The target was an SH3 domain-containing protein from Bacillaceae, or possibly one domain of it. Its binding site spanned strands and loops rich in tyrosine and tryptophan, with acidic side chains among them. The binder was a 125-residue nanobody, numbered here sequentially along the chain.

Target sequence: MIQDKQCNMFKVMKQHKSSYPNPIQLSKNQAVIAGEKYSGNESWERWVYCFTLDKKLEGWVPEQIIKKVGKEALIIEDYIAKELNVEVGERIIKRKELNGWLWVKNVETEEEGWVPQENVKPIAVEE

Starting nanobody: QVQLVESGGGSVQAGGSLRLSCAASGYTGNIPFMGWFRQAPGKEREGVAALSTRLGNTYYADSVKGRFTVSLDNAKNTVYLQMNSLKPEDTALYYCAASRPGPSPGLGVENYEYWGQGTQVTVSA

Computed backbone of the complex, before any changes:
Amino acid sequence: MIQDKQCNMFKVMKQHKSSYPNPIQLSKNQAVIAGEKYSGNESWERWVYCFTLDKKLEGWVPEQIIKKVGKEALIIEDYIAKELNVEVGERIIKRKELNGWLWVKNVETEEEGWVPQENVKPIAVEE
Amino acid sequence: QVQLVESGGGSVQAGGSLRLSCAASGYTGNIPFMGWFRQAPGKEREGVAALSTRLGNTYYADSVKGRFTVSLDNAKNTVYLQMNSLKPEDTALYYCAASRPGPSPGLGVENYEYWGQGTQVTVSA
């Protein structure tokens, strides 16, 4: 079946460049301070600006990985806001997808991070 | 809607200091990161410094650490870049920028959606 060979391989169609030395990093079941939900451009909806409890790290976190338990906000899966720099023509393997971003592994460098879904296209593999 | 206006650029001898200002207006104050970027002739725009408007955390490119300081006046929605011990290599057009949502607001150009027109800094030997 074609779906039995669903492609996790993508090709970079538009470069992505980012640099962030200290991205917010969260573990499953970690409590966070959940702040404002983004209310601007529709392409960036479902982001909540969060802080670690010690307030040393901050950043946008996908709403889908935040679970409210009473007055607390808990992270339901590991998350790091690390973006990956990629060049046109590079091949990457999708691991997960949230809010228009793909967590990927670059095939040649083995580096991992977030890239915008709109910058890449799936590569179909048939056998 | 967000407008950013830089000022404070100019010419200075190496070893001198300048202070850049970036006045933000429009839908300001709810932007979590503000940044300073620069572009030298023939080079790509690069991140210089960034500041969290919420926690006051600061981030610097390695080339400016210890010499530049970014700060924020929340009441005026104004970001400053204090540049000390200037070098000829610091010569560039300096831009103020405001972040967009995404995994990492950082020093990456692609993490910023609002930009000023820039202010020129020229450092002579």

All structures and mutational effects were inferred by computation, and none was measured. Each step was made on the template, the best design up to that point, and compared with it. Mutations always refer to the nanobody.

The first step was Gly102Ala in CDR3, where glycine only grazed target Trp47, Trp60, Glu83 and Trp101. When it was applied, binding was predicted to go up, and the variant became the template. Alanine packed against target Trp101, and nearby binder Ser104 gained hydrogen bonds. The methyl group probably filled a small gap and may have steadied the loop.

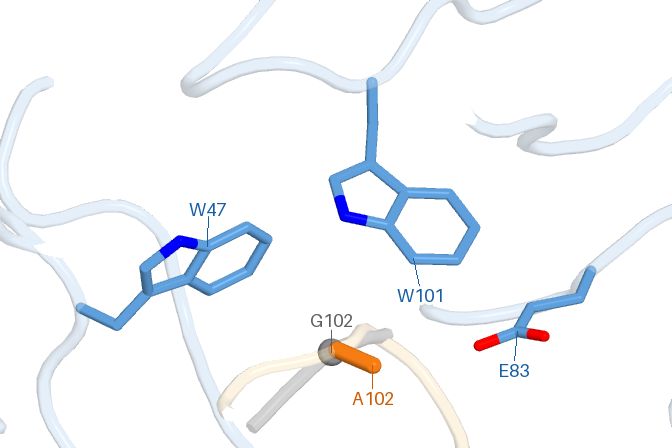
Gly102Ala beside target Trp47, Glu83 and Trp101, with the old side chain gray, the new one orange and target residues blue. Each close-up shows one of several predicted models, with close polar atoms joined by dashes; a bond that most other predictions lack is treated as absent in the text.

Step 2 combined Leu55Arg and Ser104His. Leu55, in CDR2, lay against target Phe51, Lys55 and Glu58, while Ser104, in CDR3, hydrogen-bonded to target Ser18, Ala81 and Glu83 and touched Tyr20. The predicted binding outlook was strongly negative, and the template was kept. No reliable complex emerged. Either lost hydrophobic packing or crowding at position 104 could have been responsible.

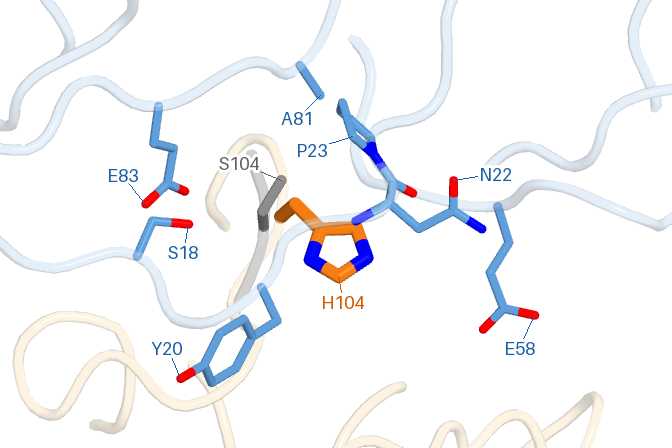
Ser104His among target Ser18, Tyr20, Ala81 and Glu83.

Step 3 paired Pro103Ile with Glu110Phe in CDR3. Pro103 nestled among target Trp47, Ala81, Glu83, Trp101 and Trp114, and Glu110 hydrogen-bonded to target His16 and Asn119. What the pair did to predicted binding was weaken it greatly, so it was discarded. Isoleucine kept most of proline's partners, and phenylalanine met target His16, Trp101, Pro116 and Glu118, but several hydrogen bonds disappeared. The added hydrophobic surface perhaps could not repay those bonds or proline's rigidity.

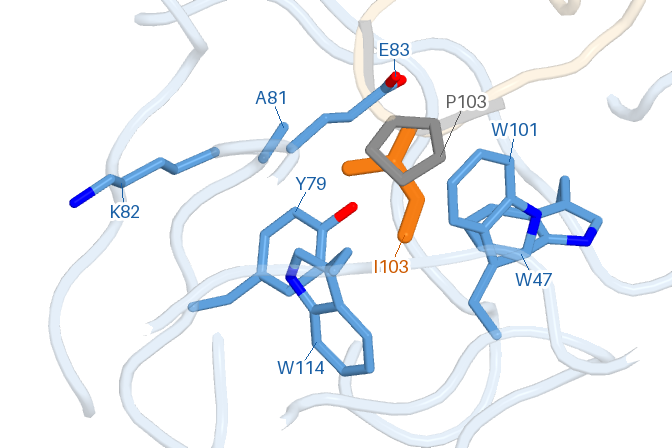
Pro103Ile with target Trp47, Ala81, Trp101 and Trp114.

Step 4 introduced Pro101Phe and Ser104Pro. Pro101, in CDR3, sat among target Tyr38, Trp44, Trp47 and Trp60, and Ser104 bonded through both backbone and side chain. With these applied, binding was expected to fall sharply, and neither was retained. The nanobody could not be placed with confidence. Phenylalanine may have overfilled the aromatic pocket, and proline at 104 could donate no hydrogen bond.

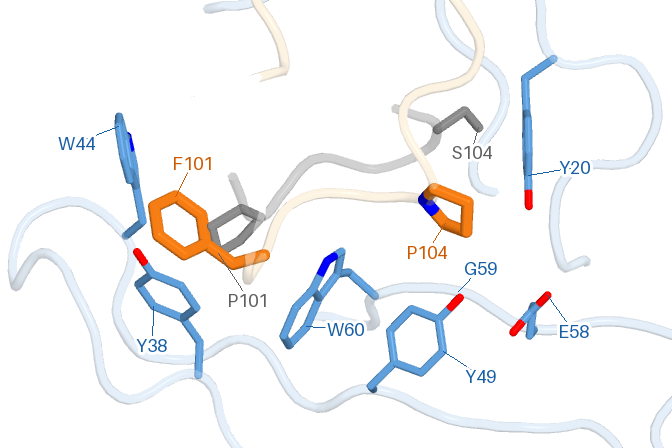
Ser104Pro and Pro101Phe, laid onto the template's pose, near target Tyr20, Tyr38, Trp44 and Trp60.

Step 5 was Ser104Arg alone, replacing the serine held by target Ser18, Tyr20, Ala81 and Glu83. The computed outlook was very poor, and serine stayed. No dependable binding arrangement was found. Although arginine might have paired with target Glu83, the position apparently needed a compact hydrogen-bonding group more than a complementary charge.

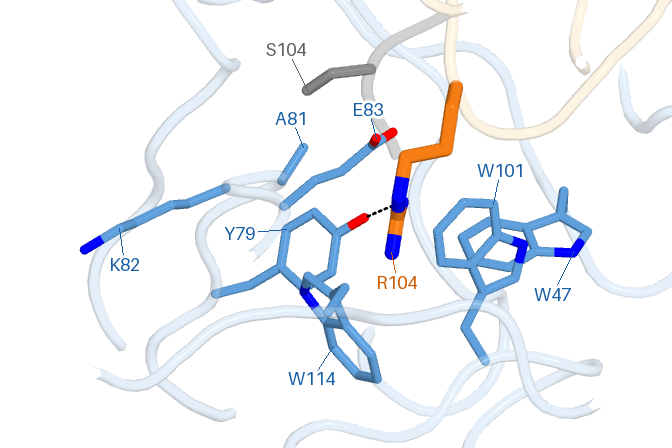
Ser104Arg near target Trp47, Glu83, Trp101 and Trp114.

Step 6 joined Pro103Ala to Glu113Pro. Pro103 occupied its tryptophan-lined pocket, while Glu113, also in CDR3, hydrogen-bonded to target Tyr38 and touched Trp44. The effect on modelled binding was to weaken it severely, leaving the template unchanged. The complex became uncertain. Alanine would have offered the tryptophans less surface, and proline at 113 could not have kept the hydrogen bond, but their effects were not separated.

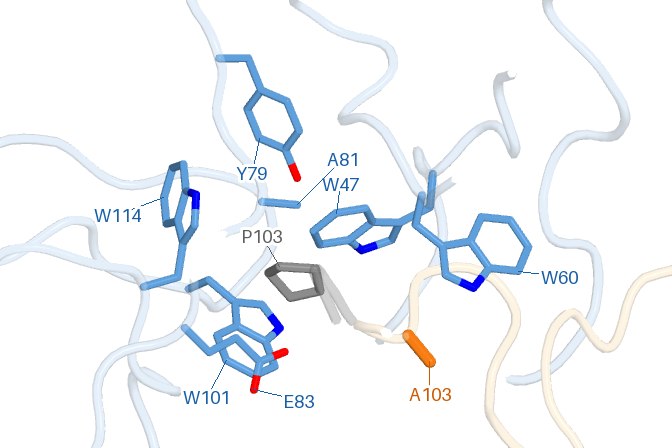
Pro103Ala, laid onto the template's pose, with target Trp47, Trp101 and Trp114.

Step 7 made Asn30Ser and Pro32Tyr in CDR1, with Ser99Gln and Pro105Leu in CDR3. Asn30 touched target Glu36, and Pro32 rested on target Tyr49 and Trp60. Ser99 had no steady partner, and Pro105 merely brushed target Glu83. With all four applied, predicted binding rose, and this became the template. Tyr32 kept proline's partners, added target Phe51 and Glu36, and hydrogen-bonded to the Glu36 backbone. Leu105 reached target Tyr20 and Glu58, Ser30 stayed against Glu36, and Gln99 grazed Trp60. Broader coverage of the aromatic surface was a plausible cause, though no single mutation could be credited.

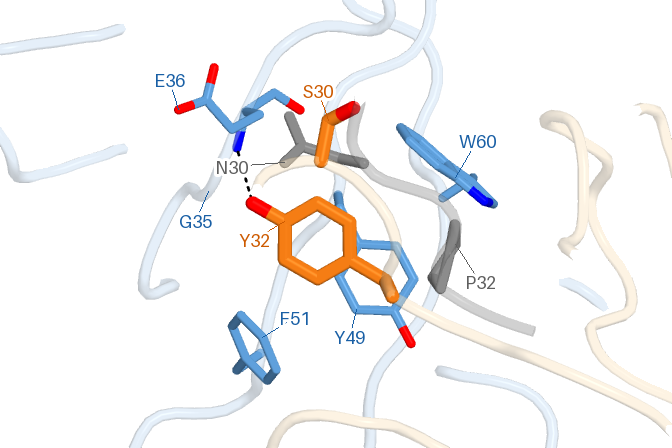
Pro32Tyr and Asn30Ser beside target Glu36, Tyr49, Phe51 and Trp60.

Step 8 was Tyr32Trp, at the tyrosine that bridged target Glu36, Tyr49, Phe51 and Trp60. The predicted outlook was sharply unfavorable, and tyrosine remained. No trustworthy complex was obtained. Tryptophan lacks the hydroxyl that probably bonded to the target backbone, and its double ring may have been too wide.

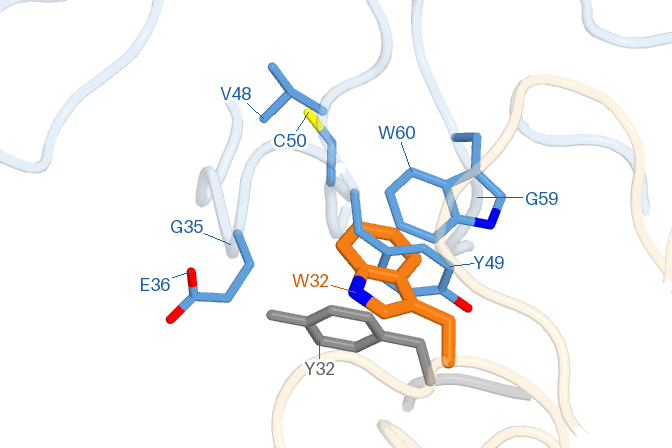
Tyr32Trp, laid onto the template's pose, near target Glu36, Tyr49 and Trp60.

Step 9 was Arg54Gly in CDR2. The arginine lay on target Phe51 but no longer formed its original salt bridge with target Glu36. What the mutation did to predicted binding was leave it about the same, so the template stood. Glycine scarcely reached the target, and binder Tyr59 lost its hydrogen bond to target Tyr20. However, binder Ser30 gained bonds to target Glu36, and binder Leu55 met target Leu57. The gains and losses seemed to cancel.

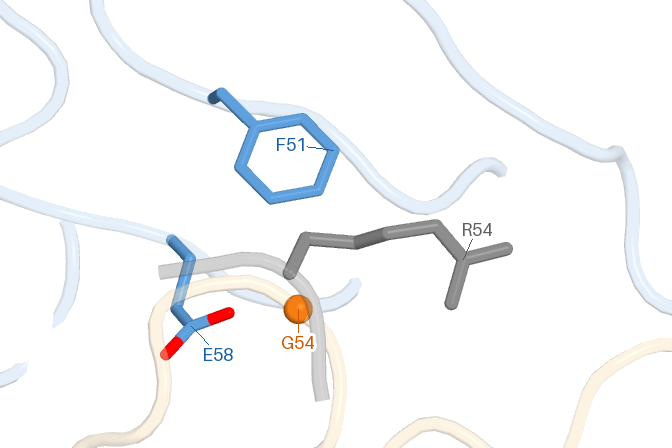
Arg54Gly near target Phe51 and Glu58.

Step 10 combined Arg54Gly with Gln99Asp, Ala102Gly and Gly108Asn in CDR3. Arg54 touched target Phe51, Gln99 grazed target Trp60, Ala102 pressed on target Trp101, and Gly108 had no steady contact. When these were applied, binding was predicted to go down, and the set was dropped. Asp99 hydrogen-bonded to target Trp60 and Asn108 to the backbone of target Lys17, but binder Tyr59 and Ser104 each lost a bond. Giving up the methyl group favored in step 1 probably contributed.

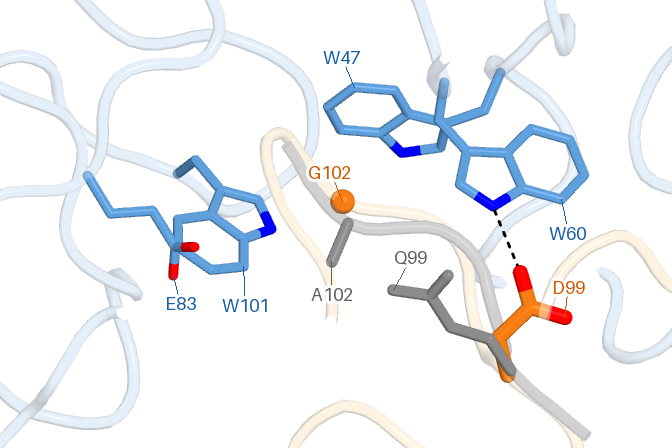
Ala102Gly and Gln99Asp with target Trp47, Trp60, Glu83 and Trp101.

Step 11 comprised Tyr32Trp, Arg54Tyr, Ser104Asn and Glu110Pro. Tyr32 lay on its aromatic patch, Arg54 on target Phe51, and Ser104 between target Ser18 and Glu83, while Glu110 skimmed target His16 and Lys17. The expected outlook for binding was strongly negative, and nothing was carried forward. The nanobody's placement was unreliable. Tyr32Trp had done the same alone, so little could be learned about the other three.

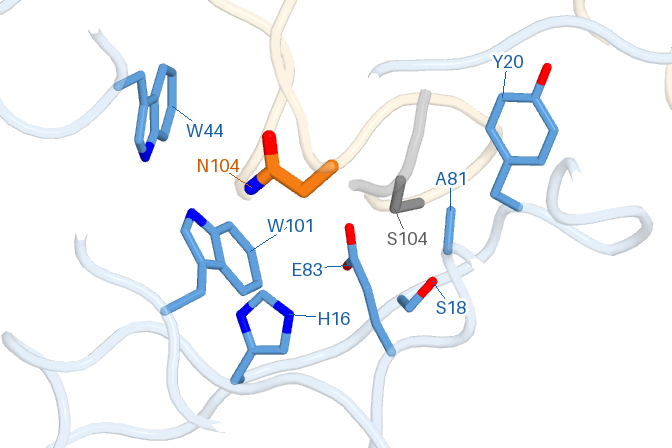
Ser104Asn among target Ser18, Tyr20, Ala81 and Glu83.

Step 12 was Asn111Lys, at a CDR3 residue that only brushed target Glu83 and Trp101. Its effect on computed binding was to weaken it greatly, and the template was kept. The nanobody shifted on the target, leaving the lysine barely in reach of target Trp44. Binder Tyr32 lost target Phe51 and exchanged its backbone bond to Glu36 for one to the side chain. The contacts did not reveal why the shift occurred.

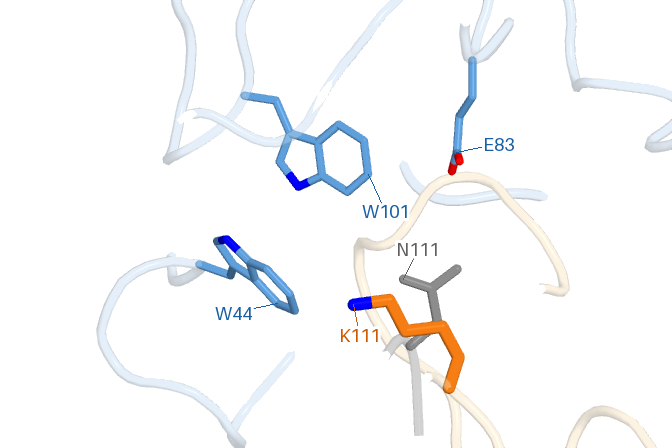
Asn111Lys with target Trp44, Glu83 and Trp101.

Step 13 put Arg54Gly and Asn111Lys together, replacing the arginine on target Phe51 and the asparagine near target Glu83. With both applied, binding was predicted to go up, and the double mutant became the template. Lys111 now formed a salt bridge with target Glu83, and binder Ser30 hydrogen-bonded to target Glu36. Neither mutation had helped alone. Removing the arginine may have let the nanobody settle where lysine could reach its partner.

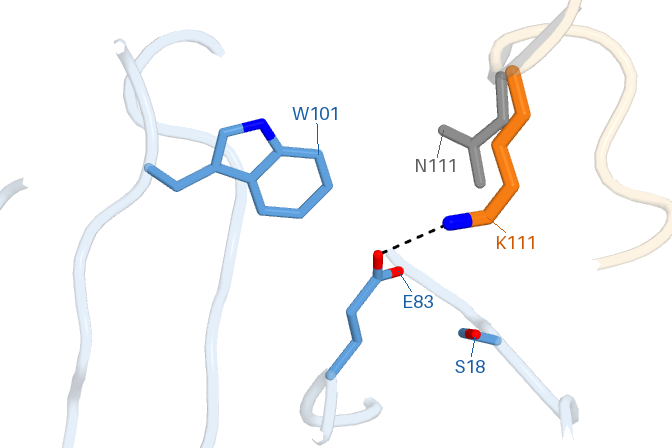
Asn111Lys beside target Ser18, Glu83 and Trp101.

Step 14 made Asn57Asp and Tyr59Phe in CDR2, with Leu105Asp and Glu110His in CDR3. Asn57 hydrogen-bonded to target Glu58, and Tyr59 bonded to target Ser19 and touched Pro21. Leu105 rested on target Tyr20, and Glu110 grazed target His16. The modelled outlook was negative, and the variant was set aside. Phe59 packed on target Tyr20 and Pro21, Asp105 bonded to target Trp60, and His110 met target His16 and Trp101. Asp57, however, placed a negative charge beside target Glu58. That repulsion, along with the lost hydroxyl at 59, may have outweighed the gains.

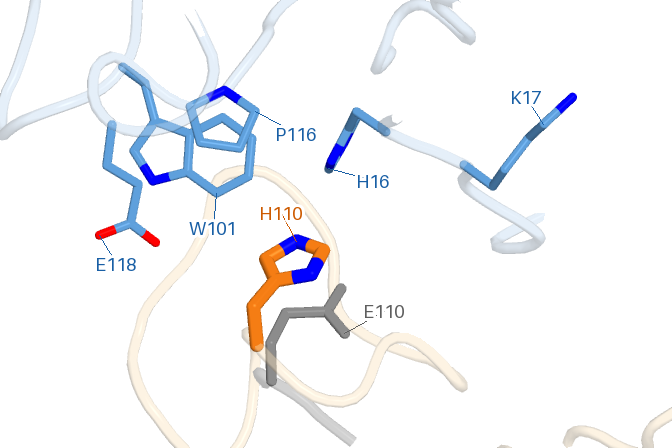
Glu110His near target His16, Trp101, Pro116 and Glu118.

Step 15 paired Leu55Lys with Leu105Phe. Leu55 fitted against target Phe51, Lys55, Leu57 and Glu58, and Leu105 against target Tyr20. What the pair did to predicted binding was weaken it, so both leucines stayed. The new lysine bonded to the backbone of target Lys55 but left Phe51 and Leu57, and binder Asn57 lost its bond to target Glu58. Phe105 simply kept leucine's partner. The loss of hydrophobic packing at 55 was a likely cause.

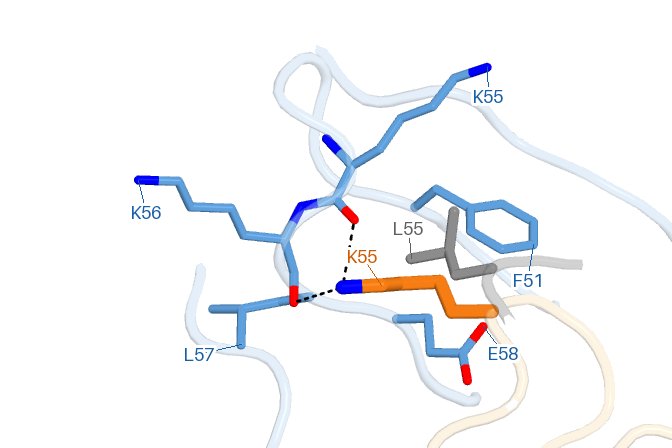
Leu55Lys among target Phe51, Lys55, Lys56, Leu57 and Glu58.

Step 16 combined Ser104Tyr and Glu113Arg. Ser104 hydrogen-bonded to target Ser18 and Glu83, and Glu113 to target Tyr38 and the Asn41 backbone. When these were applied, predicted binding dropped steeply, and the template was retained. Tyr104 packed against target Ser18, Ser19, Ala81 and Glu83 but kept only the backbone bond. Arg113 traded its bonds for a salt bridge with target Glu42, and binder Pro101 parted from target Trp44. The result again suggested that bulk at 104 could not replace serine's hydrogen bonds, although Arg113 may have shared the cost.

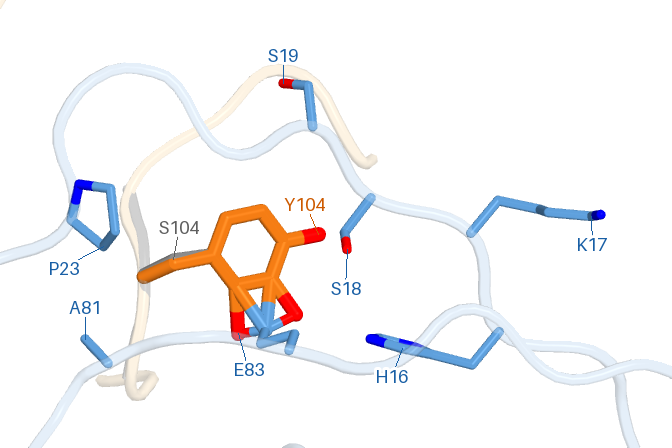
Ser104Tyr with target Ser18, Ser19, Ala81 and Glu83.

Step 17 introduced Gly29Asn, Pro103Arg, Glu113Gln and Tyr114Phe. Gly29, in CDR1, skimmed target Glu36 and Ser39, and Tyr114, in CDR3, skimmed target Tyr38 and Gly40. Pro103 filled its pocket, and Glu113 bonded to target Tyr38 and Asn41. The computed outlook was very unfavorable, and all four were discarded. No convincing complex formed. A long, charged arginine in a pocket fitted to proline was a plausible cause, but it was not tested alone.

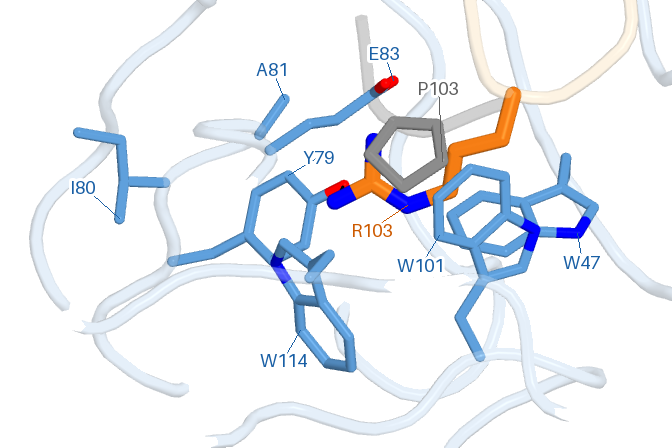
Pro103Arg near target Trp47, Glu83, Trp101 and Trp114.

Step 18 made Ser52Asp, Pro101Gln, Glu110Asn and Glu113Tyr. Ser52, in CDR2, hydrogen-bonded to target Glu58, and Pro101 lay among its aromatic rings. Glu110 grazed target His16, and Glu113 held target Tyr38 and Asn41. The effect on expected binding was to weaken it severely, and the template stood. The binding arrangement could not be resolved. Aspartate may have repelled target Glu58, and flexible, polar glutamine may have suited the aromatic pocket poorly.

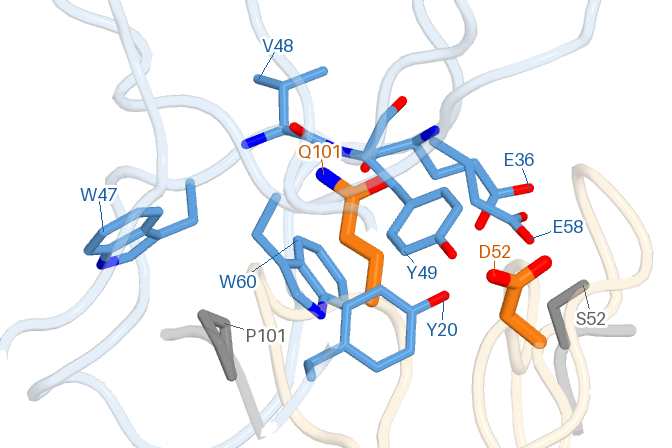
Pro101Gln and Ser52Asp, laid onto the template's pose, near target Trp47, Tyr49, Glu58 and Trp60.

The best design was the template from step 13, carrying Asn30Ser, Pro32Tyr, Arg54Gly, Ser99Gln, Gly102Ala, Pro105Leu and Asn111Lys. It was predicted to bind far better than the starting nanobody, with a confidently modelled interface.

Final nanobody: QVQLVESGGGSVQAGGSLRLSCAASGYTGSIYFMGWFRQAPGKEREGVAALSTGLGNTYYADSVKGRFTVSLDNAKNTVYLQMNSLKPEDTALYYCAAQRPAPSLGLGVEKYEYWGQGTQVTVSA

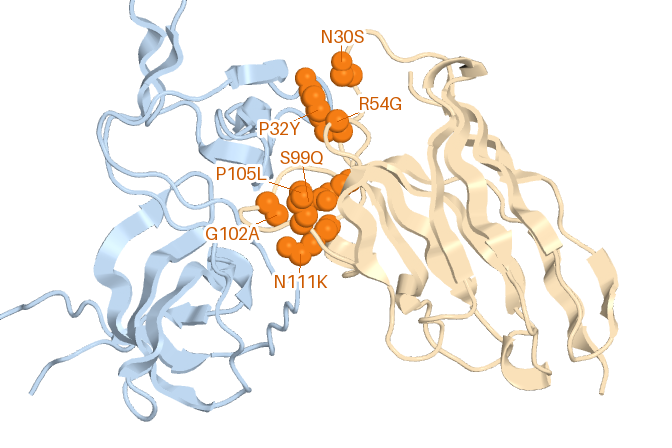
The final complex, with the target pale blue, the nanobody pale orange and side chains that differ from the start as orange spheres.

For this target, the predictions favored a compact CDR3 core of Pro101, Ala102 and Pro103 against the target's tryptophans, followed by a small, hydrogen-bonding Ser104 between target Ser18 and Glu83. Around it, they favored tyrosine at 32 on the aromatic patch, leucine at 55 against target Phe51 and Leu57, and leucine at 105 on target Tyr20. Neutral hydrogen-bond donors suited the target's acids, with Ser30 at Glu36 and Ser52 and Asn57 at Glu58, while binder Glu113 held target Tyr38. Lysine at 111 paired with target Glu83, but was favored only alongside glycine at 54.

The predictions disfavored tryptophan at 32 and arginine at 104 outright. On the weaker evidence of combined mutations, they also argued against any other replacement tried at 104, replacing the prolines at 101 or 103 or the glutamate at 113, putting a positive charge at 55, and placing aspartate beside target Glu58.